Scientist: The target is a bacterial corrinoid adenosyltransferase, with the sequence MRTFNKKGDQGETSLLYGGRVPKSSPRPQAYGVVDEAMSALGLARALATKPRVKEMALQVEKELSTLCAELATDGDHYAQLKAHDWIITEEMVNRLESWIDELEARTEMPKEFVLPGATVASGALDLARSIIRRAERQTVVLWRRKMIHNQHTLSYLNRAADLVFTMARYEESGH

The starting minibinder is MVNEEKSYDALLEFLEDIVSYLESTEDDEELLEIAREVIKEAKELSGGEKPDADAIQYSFLRRIQ

Predicted complex (target, then binder):
Amino acid sequence: MRTFNKKGDQGETSLLYGGRVPKSSPRPQAYGVVDEAMSALGLARALATKPRVKEMALQVEKELSTLCAELATDGDHYAQLKAHDWIITEEMVNRLESWIDELEARTEMPKEFVLPGATVASGALDLARSIIRRAERQTVVLWRRKMIHNQHTLSYLNRAADLVFTMARYEESGH
Amino acid sequence: MVNEEKSYDALLEFLEDIVSYLESTEDDEELLEIAREVIKEAKELSGGEKPDADAIQYSFLRRIQ
């Protein structure tokens, strides 16, 4: 398999069920940042020293891939995506919340302001967190334009940033 | 619809649904070619250990960008 196919050289890309759109249009802008967040989280996972952080990061990467597919799907094809269970769900958001609770129970959360960079791994996690926040802002653009209908995508991104913040604090902790 | 863990078989059904749609509309032949390549590669690799469904999905999404 080749790593390239030249289909994007004219500044357009395909949506998931077809149709060409400019790469600068709202959907590619949003799912492009989600893809960037996946890559940043993948780097953080590779650097992380705590097994639980690696496990959570991998699962969030997989769910961000699902979210990316959802944002890349035109509204005319959302029902097909939903029929295949390829959407972000409330259960996925609830799992992030339970993971935050889990890590907070194992971590003495800071009472003072925190700057990124206490360790290489926690710095990478904080970078991924900030990129997730940017993905959230771009997804809000899609939501406000009525280009997506699943508000769990917004809740997921908002909560994922909270989880990754907590993961960074746990990763940099003594235990 | 209940969110369930993705599997190799479920992912192939999803990709084949996309292919079937694109064949019926004859729209976006380039996307059709990409989807067919991903399915072919996934089946070739499954001759041993089945590939990770999430990795296949990511590969497809990356190529359409």

All structures and binding outcomes here are computed predictions, not measurements.

The first step is K6->L + E33->Y + F60->A + I64->V. Binder K6 hydrogen-bonds to target T66 and rests on W86, E33 pairs with K7, F60 meets L16, and I64's backbone bonds to T13 and S14. Would you agree that this variant binds better?

Colleague: No, it is predicted to bind worse, with no reliable pose. Losing two polar contacts and shrinking two hydrophobic side chains could each contribute.

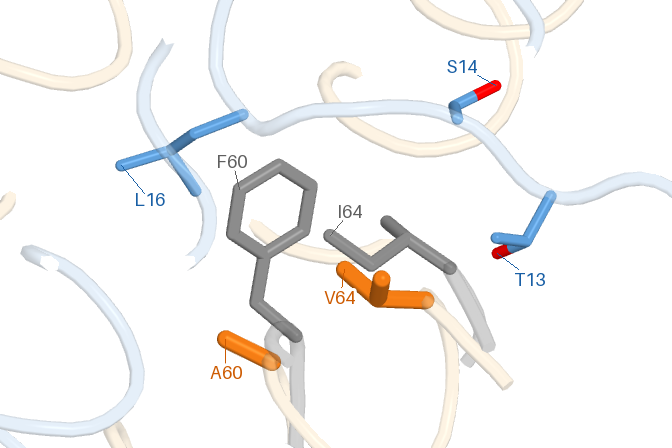
I64->V and F60->A near target T13, S14 and L16, with the variant laid onto the earlier pose; old side chains are gray, new ones orange and target residues blue. Here and below, any dashes link polar atoms that lie close in one sampled model; some don't hold up in repeat predictions, and the text doesn't count them.

Scientist: What does E4->Y + F60->L do to affinity? Loop residue E4 has no stable partner, and F60, in the third helix, touches target L16.

Colleague: Predicted affinity holds steady, so the baseline stays. Y4 lies against target E91, M92 and R95 and bonds to the backbone of the first two, while binder I34 loses target K7. L60 still reaches L16, suggesting that this contact needs no aromatic ring.

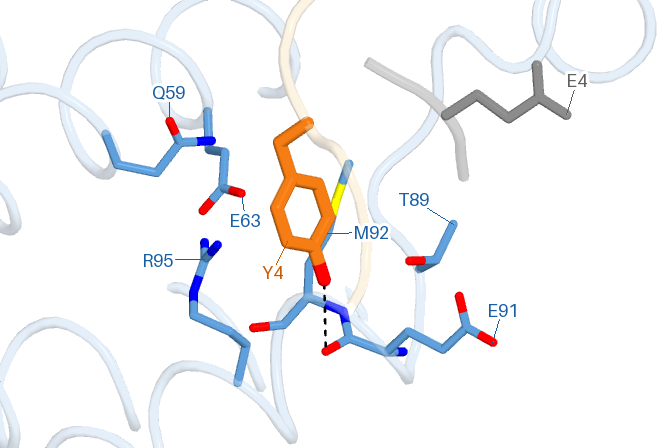
E4->Y near target Q59, E63, T89, E91, M92 and R95, with the old binder laid onto the new pose.

Scientist: What is the net effect of D27->N + L31->N? D27 only grazes target G19, while L31, in the second helix, sits against S14 and Y17.

Colleague: No net effect is predicted, and neither is kept. N27 has no lasting contact. N31 keeps target S14 and trades Y17 for hydrogen bonds to the L15 and L16 backbone, which may offset the lost hydrophobic contact.

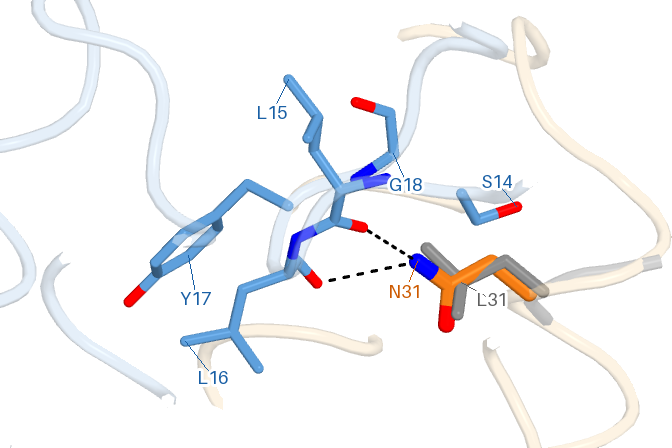
L31->N beside target S14, L15, L16, Y17 and G18.

Scientist: Would binding suffer with K6->R + E41->F? K6 contacts target T66 and W86, and E41, in the second helix, touches M1.

Colleague: Yes, predicted binding suffers, and the pose is uncertain. Arginine keeps the charge, but its broader tip may fit poorly; exchanging an acid for a bulky ring could equally be responsible.

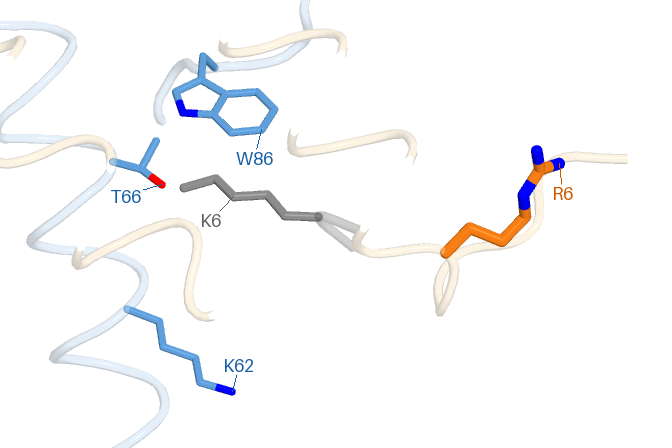
K6->R near target K62, T66 and W86, with the variant laid onto the earlier pose.

Scientist: Up, down or flat after K6->R + A10->R + D28->L + E33->I? Besides K6's contacts, A10 brushes target W86, loop residue D28 touches G18 and bonds to S14 and the G19 backbone, and E33 pairs with K7.

Colleague: Down, in the prediction, without a dependable pose. Two acids go and an extra positive charge arrives, which may suit the region around target K7 and R20 poorly. Leucine also cannot make D28's side-chain hydrogen bonds.

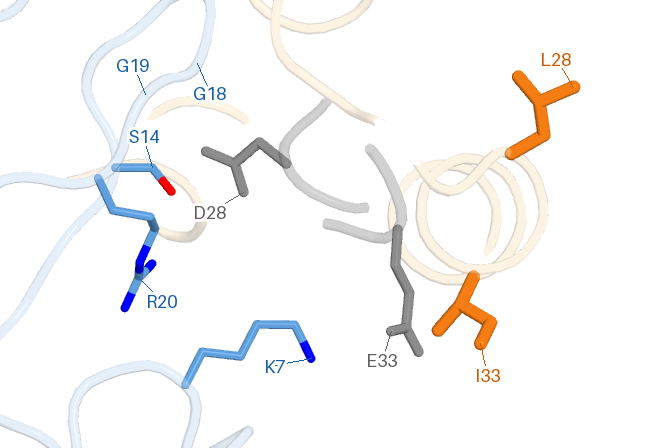
D28->L and E33->I near target K7, S14, G18, G19 and R20, with the variant laid onto the earlier pose.

Scientist: E5 has no steady partner, and D54, in the third helix, forms a salt bridge with target K62. Suppose I claim that E5->N + D54->H binds better. Do you agree?

Colleague: I agree, it is predicted to bind better and becomes the baseline. N5 hydrogen-bonds to target Q59. H54 rests against K62 and bonds to its backbone and to S65, while binder D52 takes over the salt bridge. Binder K6 switches from target T66 to the D85 backbone. The pair seems to add hydrogen bonds without sacrificing the charge pairing.

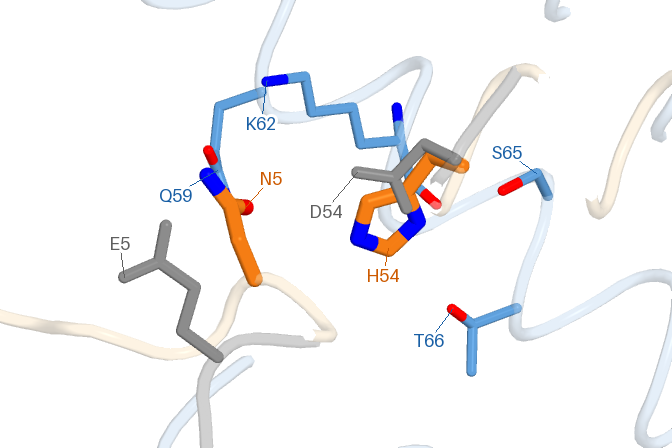
D54->H and E5->N with target Q59, K62, S65 and T66.

Scientist: How does D17->V + L22->Y + D28->T + I34->Q affect affinity? D17, in the first helix, hydrogen-bonds to target Y17 and H84, and D28 to S14. L22 skims Y17 and G18, and I34 skims N5.

Colleague: It lowers predicted affinity sharply, leaving no trustworthy pose. Valine cannot replace D17's hydrogen bonds, and threonine may not reproduce D28's, though any of the four could matter.

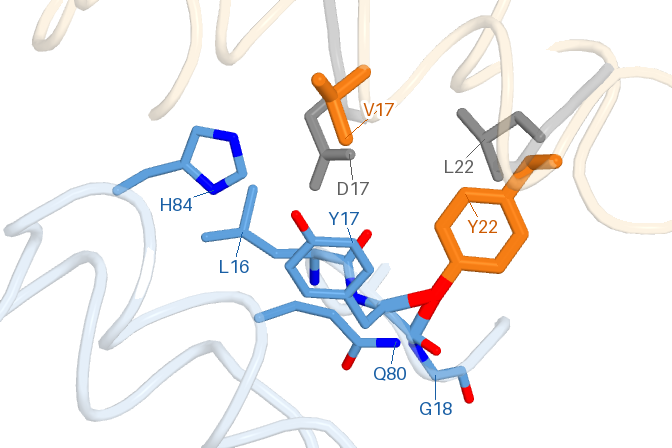
L22->Y and D17->V near target L16, Y17, G18, Q80 and H84.

Scientist: What is the net result of V2->I + F14->Y + D52->A + H54->D? V2 touches target R95, and F14, in the first helix, nestles among L16, Y17, L81, H84 and W86. D52 pairs with K62, and H54 bonds to K62 and S65.

Colleague: A predicted loss, with the pose unresolved. The step dismantles the new arrangement around target K62 and puts a hydroxyl into a largely hydrophobic pocket. Either might hurt.

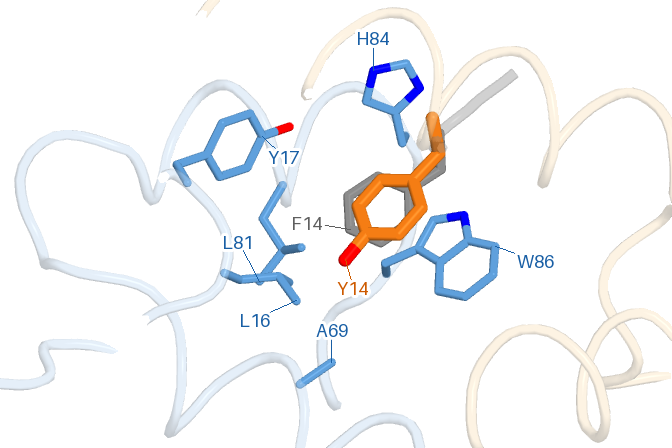
F14->Y near target L16, Y17, A69, L81, H84 and W86.

Scientist: If F14->R + D28->Q were made, would binding suffer? F14 fills that pocket, and D28 contacts target S14 and G18.

Colleague: Yes, it is predicted to suffer badly, and no clear pose emerges. Burying a charge among leucines and aromatic rings is probably costly, and glutamine may be too long for D28's hydrogen bond.

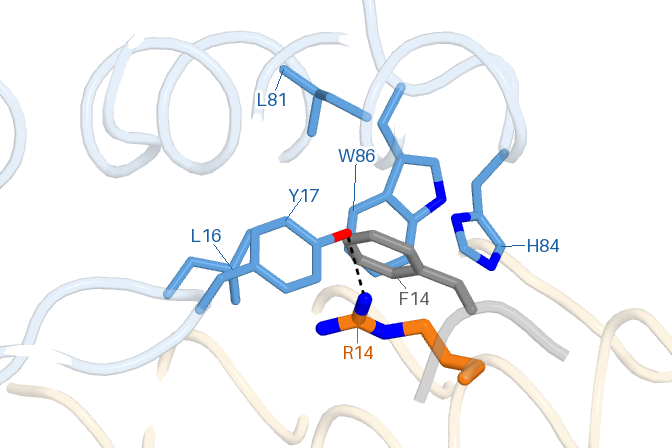
F14->R near target L16, Y17, L81, H84 and W86.

Scientist: Is binding up, down or flat after Y21->L + H54->N? Y21, in the first helix, leans on target Y17 and hydrogen-bonds to H77, while H54 engages K62 and S65.

Colleague: The prediction is down, with no settled pose. Leucine offers no side-chain hydrogen bond, and asparagine may not span both of histidine's partners. Their effects cannot be separated.

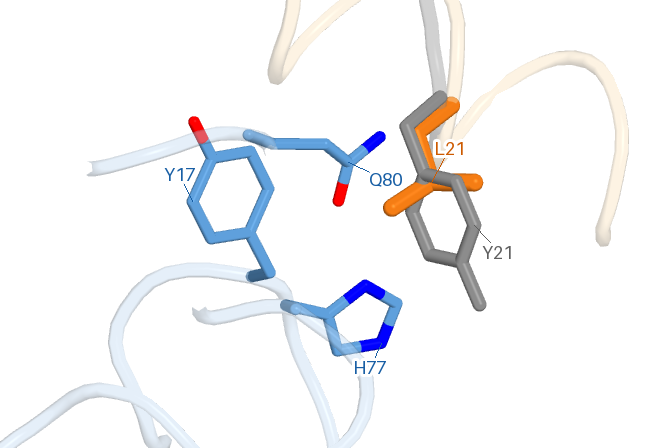
Y21->L near target Y17, H77 and Q80.

Scientist: E4 still lacks a stable contact, and Y58, in the third helix, bonds to target D35 and touches M38. Agree or disagree: E4->G + Y58->M is the better binder?

Colleague: Agree, predicted binding improves, making this the baseline. M58 fits against target D35, M38, S65 and C68, while G4 makes only glancing contacts. Binder R62 now pairs with target D35, N3 bonds to E91 and L61 reaches L16, though Q57 loses its bond to S65. Flexible methionine may fit better than a rigid ring, and glycine may let the loop settle closer.

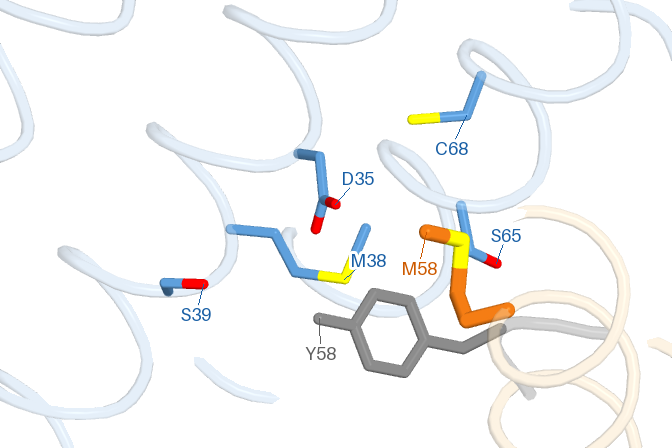
Y58->M among target D35, M38, S39, S65 and C68.

Scientist: What happens to affinity with N3->D + F60->W? N3 hydrogen-bonds to target E91, and F60 rests on L16.

Colleague: Predicted affinity falls. D3 makes backbone bonds to target Q59 and R95, but its negative charge lies near E91, so repulsion is plausible. W60 just retains the L16 contact despite its extra bulk.

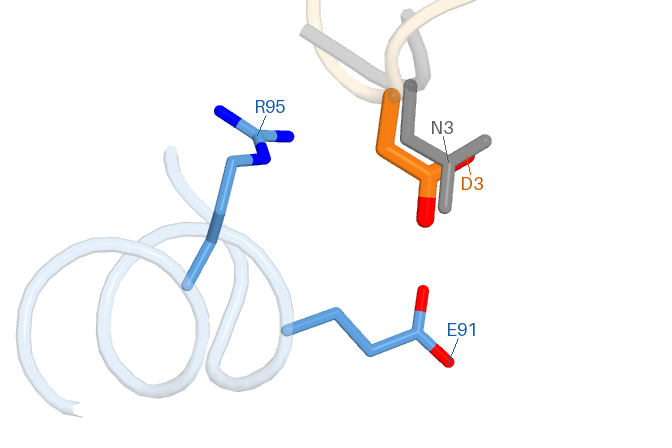
N3->D beside target E91 and R95.

Scientist: What is the net effect of A10->N + F14->Y + D17->E + L31->V? A10 grazes target W86, F14 occupies its pocket, D17 bonds to Y17 and H84, and L31 touches S14.

Colleague: A net loss is predicted. Y14 keeps target L81 and H84 but loses L16, Y17 and W86. E17 preserves both hydrogen bonds, N10 and V31 touch only lightly, and binder N3 and N5 lose their bonds. A poorer pocket fit is one likely contributor.

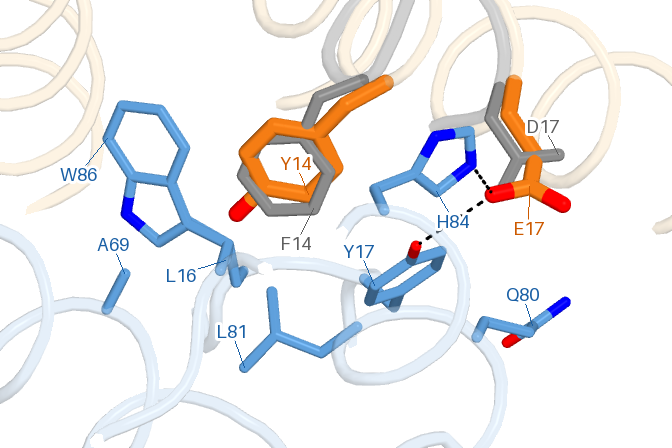
F14->Y and D17->E with target L16, Y17, A69, Q80, L81, H84 and W86.

Scientist: Would F14->Y + F60->W hurt binding? Both phenylalanines touch target L16, and F14 also meets the rest of its pocket.

Colleague: Yes, it is predicted to hurt. Y14 again holds only target L81 and H84, W60 stays on L16, and binder D17 loses its bond to H84. The hydroxyl seems to displace the ring, but tryptophan also appears in another weaker variant, so blame remains uncertain.

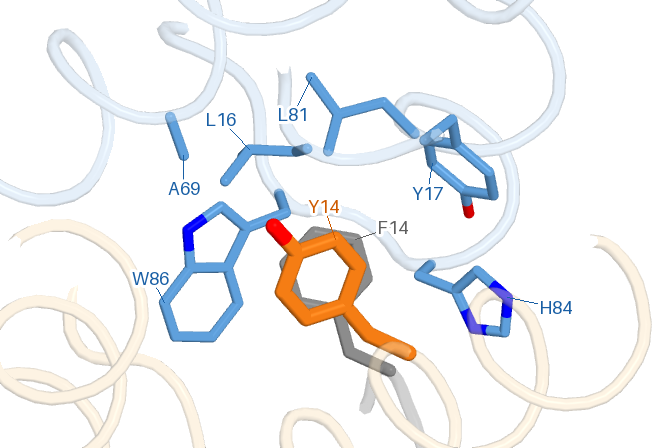
F14->Y among target L16, Y17, A69, L81, H84 and W86.

Scientist: Up, down or flat with N5->D + I64->L? N5 bonds to target Q59. I64, ending the third helix, touches S14 and bonds through its backbone to T13.

Colleague: Flat, as predicted, so the baseline stands. D5 keeps target Q59 and adds a salt bridge to K62. L64 shifts toward L16 but retains the backbone bond, which may explain why it is tolerated. The contacts don't explain why the extra salt bridge brings no gain.

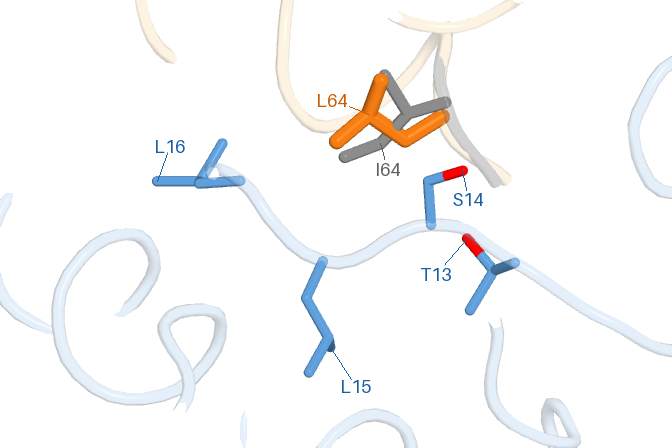
I64->L beside target T13, S14, L15 and L16.

Scientist: D28 bonds to target S14, and L61, in the third helix, sits against L16 and C68. Would you agree that D28->K + L61->F binds better?

Colleague: No, it is predicted to bind far worse, with no convincing pose. Lysine reverses the charge at position 28, and phenylalanine may crowd the space leucine fills.

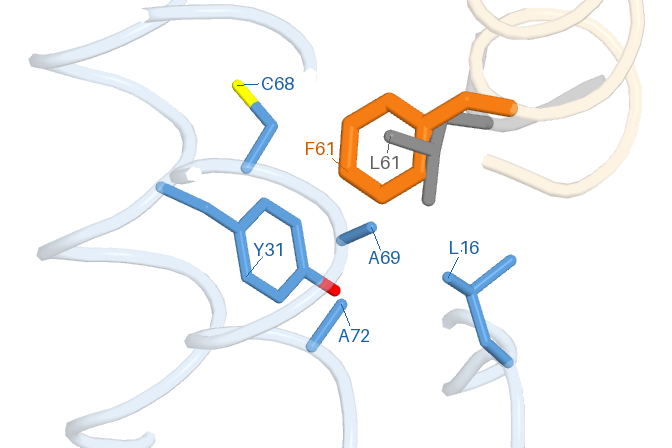
L61->F near target L16, Y31, C68, A69 and A72.

Scientist: What does V2->S + F14->L + Y21->T + Q57->M do to affinity? V2 now has no steady partner, F14 fills its pocket, Y21 touches target Y17 and H77, and Q57 rests on W86.

Colleague: It raises predicted affinity, and all four are kept. L14 holds target L81, H84 and W86, and M57 spans A69 and W86. T21 stays against Y17 and bonds to Q80, which binder D17 now also reaches. S2 only brushes R95. Hydrophobic cover around W86 and the new polar links plausibly help, though no substitution is isolated.

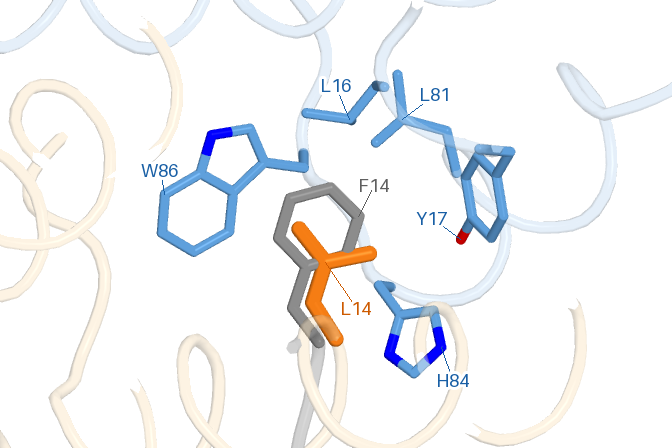
F14->L among target L16, Y17, L81, H84 and W86.

Scientist: Which design is best overall?

Colleague: That one, predicted to bind far better than the start and with a confidently modelled interface. It carries V2->S + E4->G + E5->N + F14->L + Y21->T + D54->H + Q57->M + Y58->M, giving MSNGNKSYDALLELLEDIVSTLESTEDDEELLEIAREVIKEAKELSGGEKPDAHAIMMSFLRRIQ

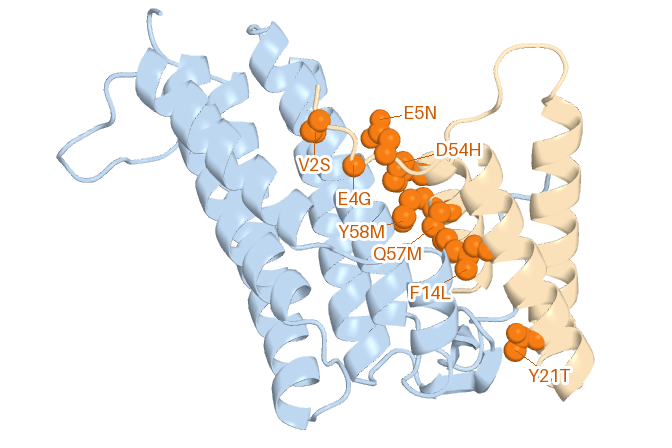
The final complex, with the target pale blue, the binder pale orange and side chains that differ from the start as orange spheres.

Scientist: So what does this target want from a binder?

Colleague: The predictions favor hydrophobic side chains of moderate size at the center. Binder L11, L14 and M57 surround target W86; I18, F60 and L61 cover L16; and M58 fits by M38 and C68.

Around these, they favor well-placed polar groups: binder D17 and T21 toward target Y17, Q80 and H84; D28 toward S14; N5 toward Q59; and H54 with D52 at K62. The binder's backbone at position 64 bonds to target T13.

They argue against tyrosine or arginine at binder position 14, extra bulk at 60 or 61, an acid facing target E91, and replacing binder K6 or D28. Those warnings come from combined substitutions, so each remains an inference.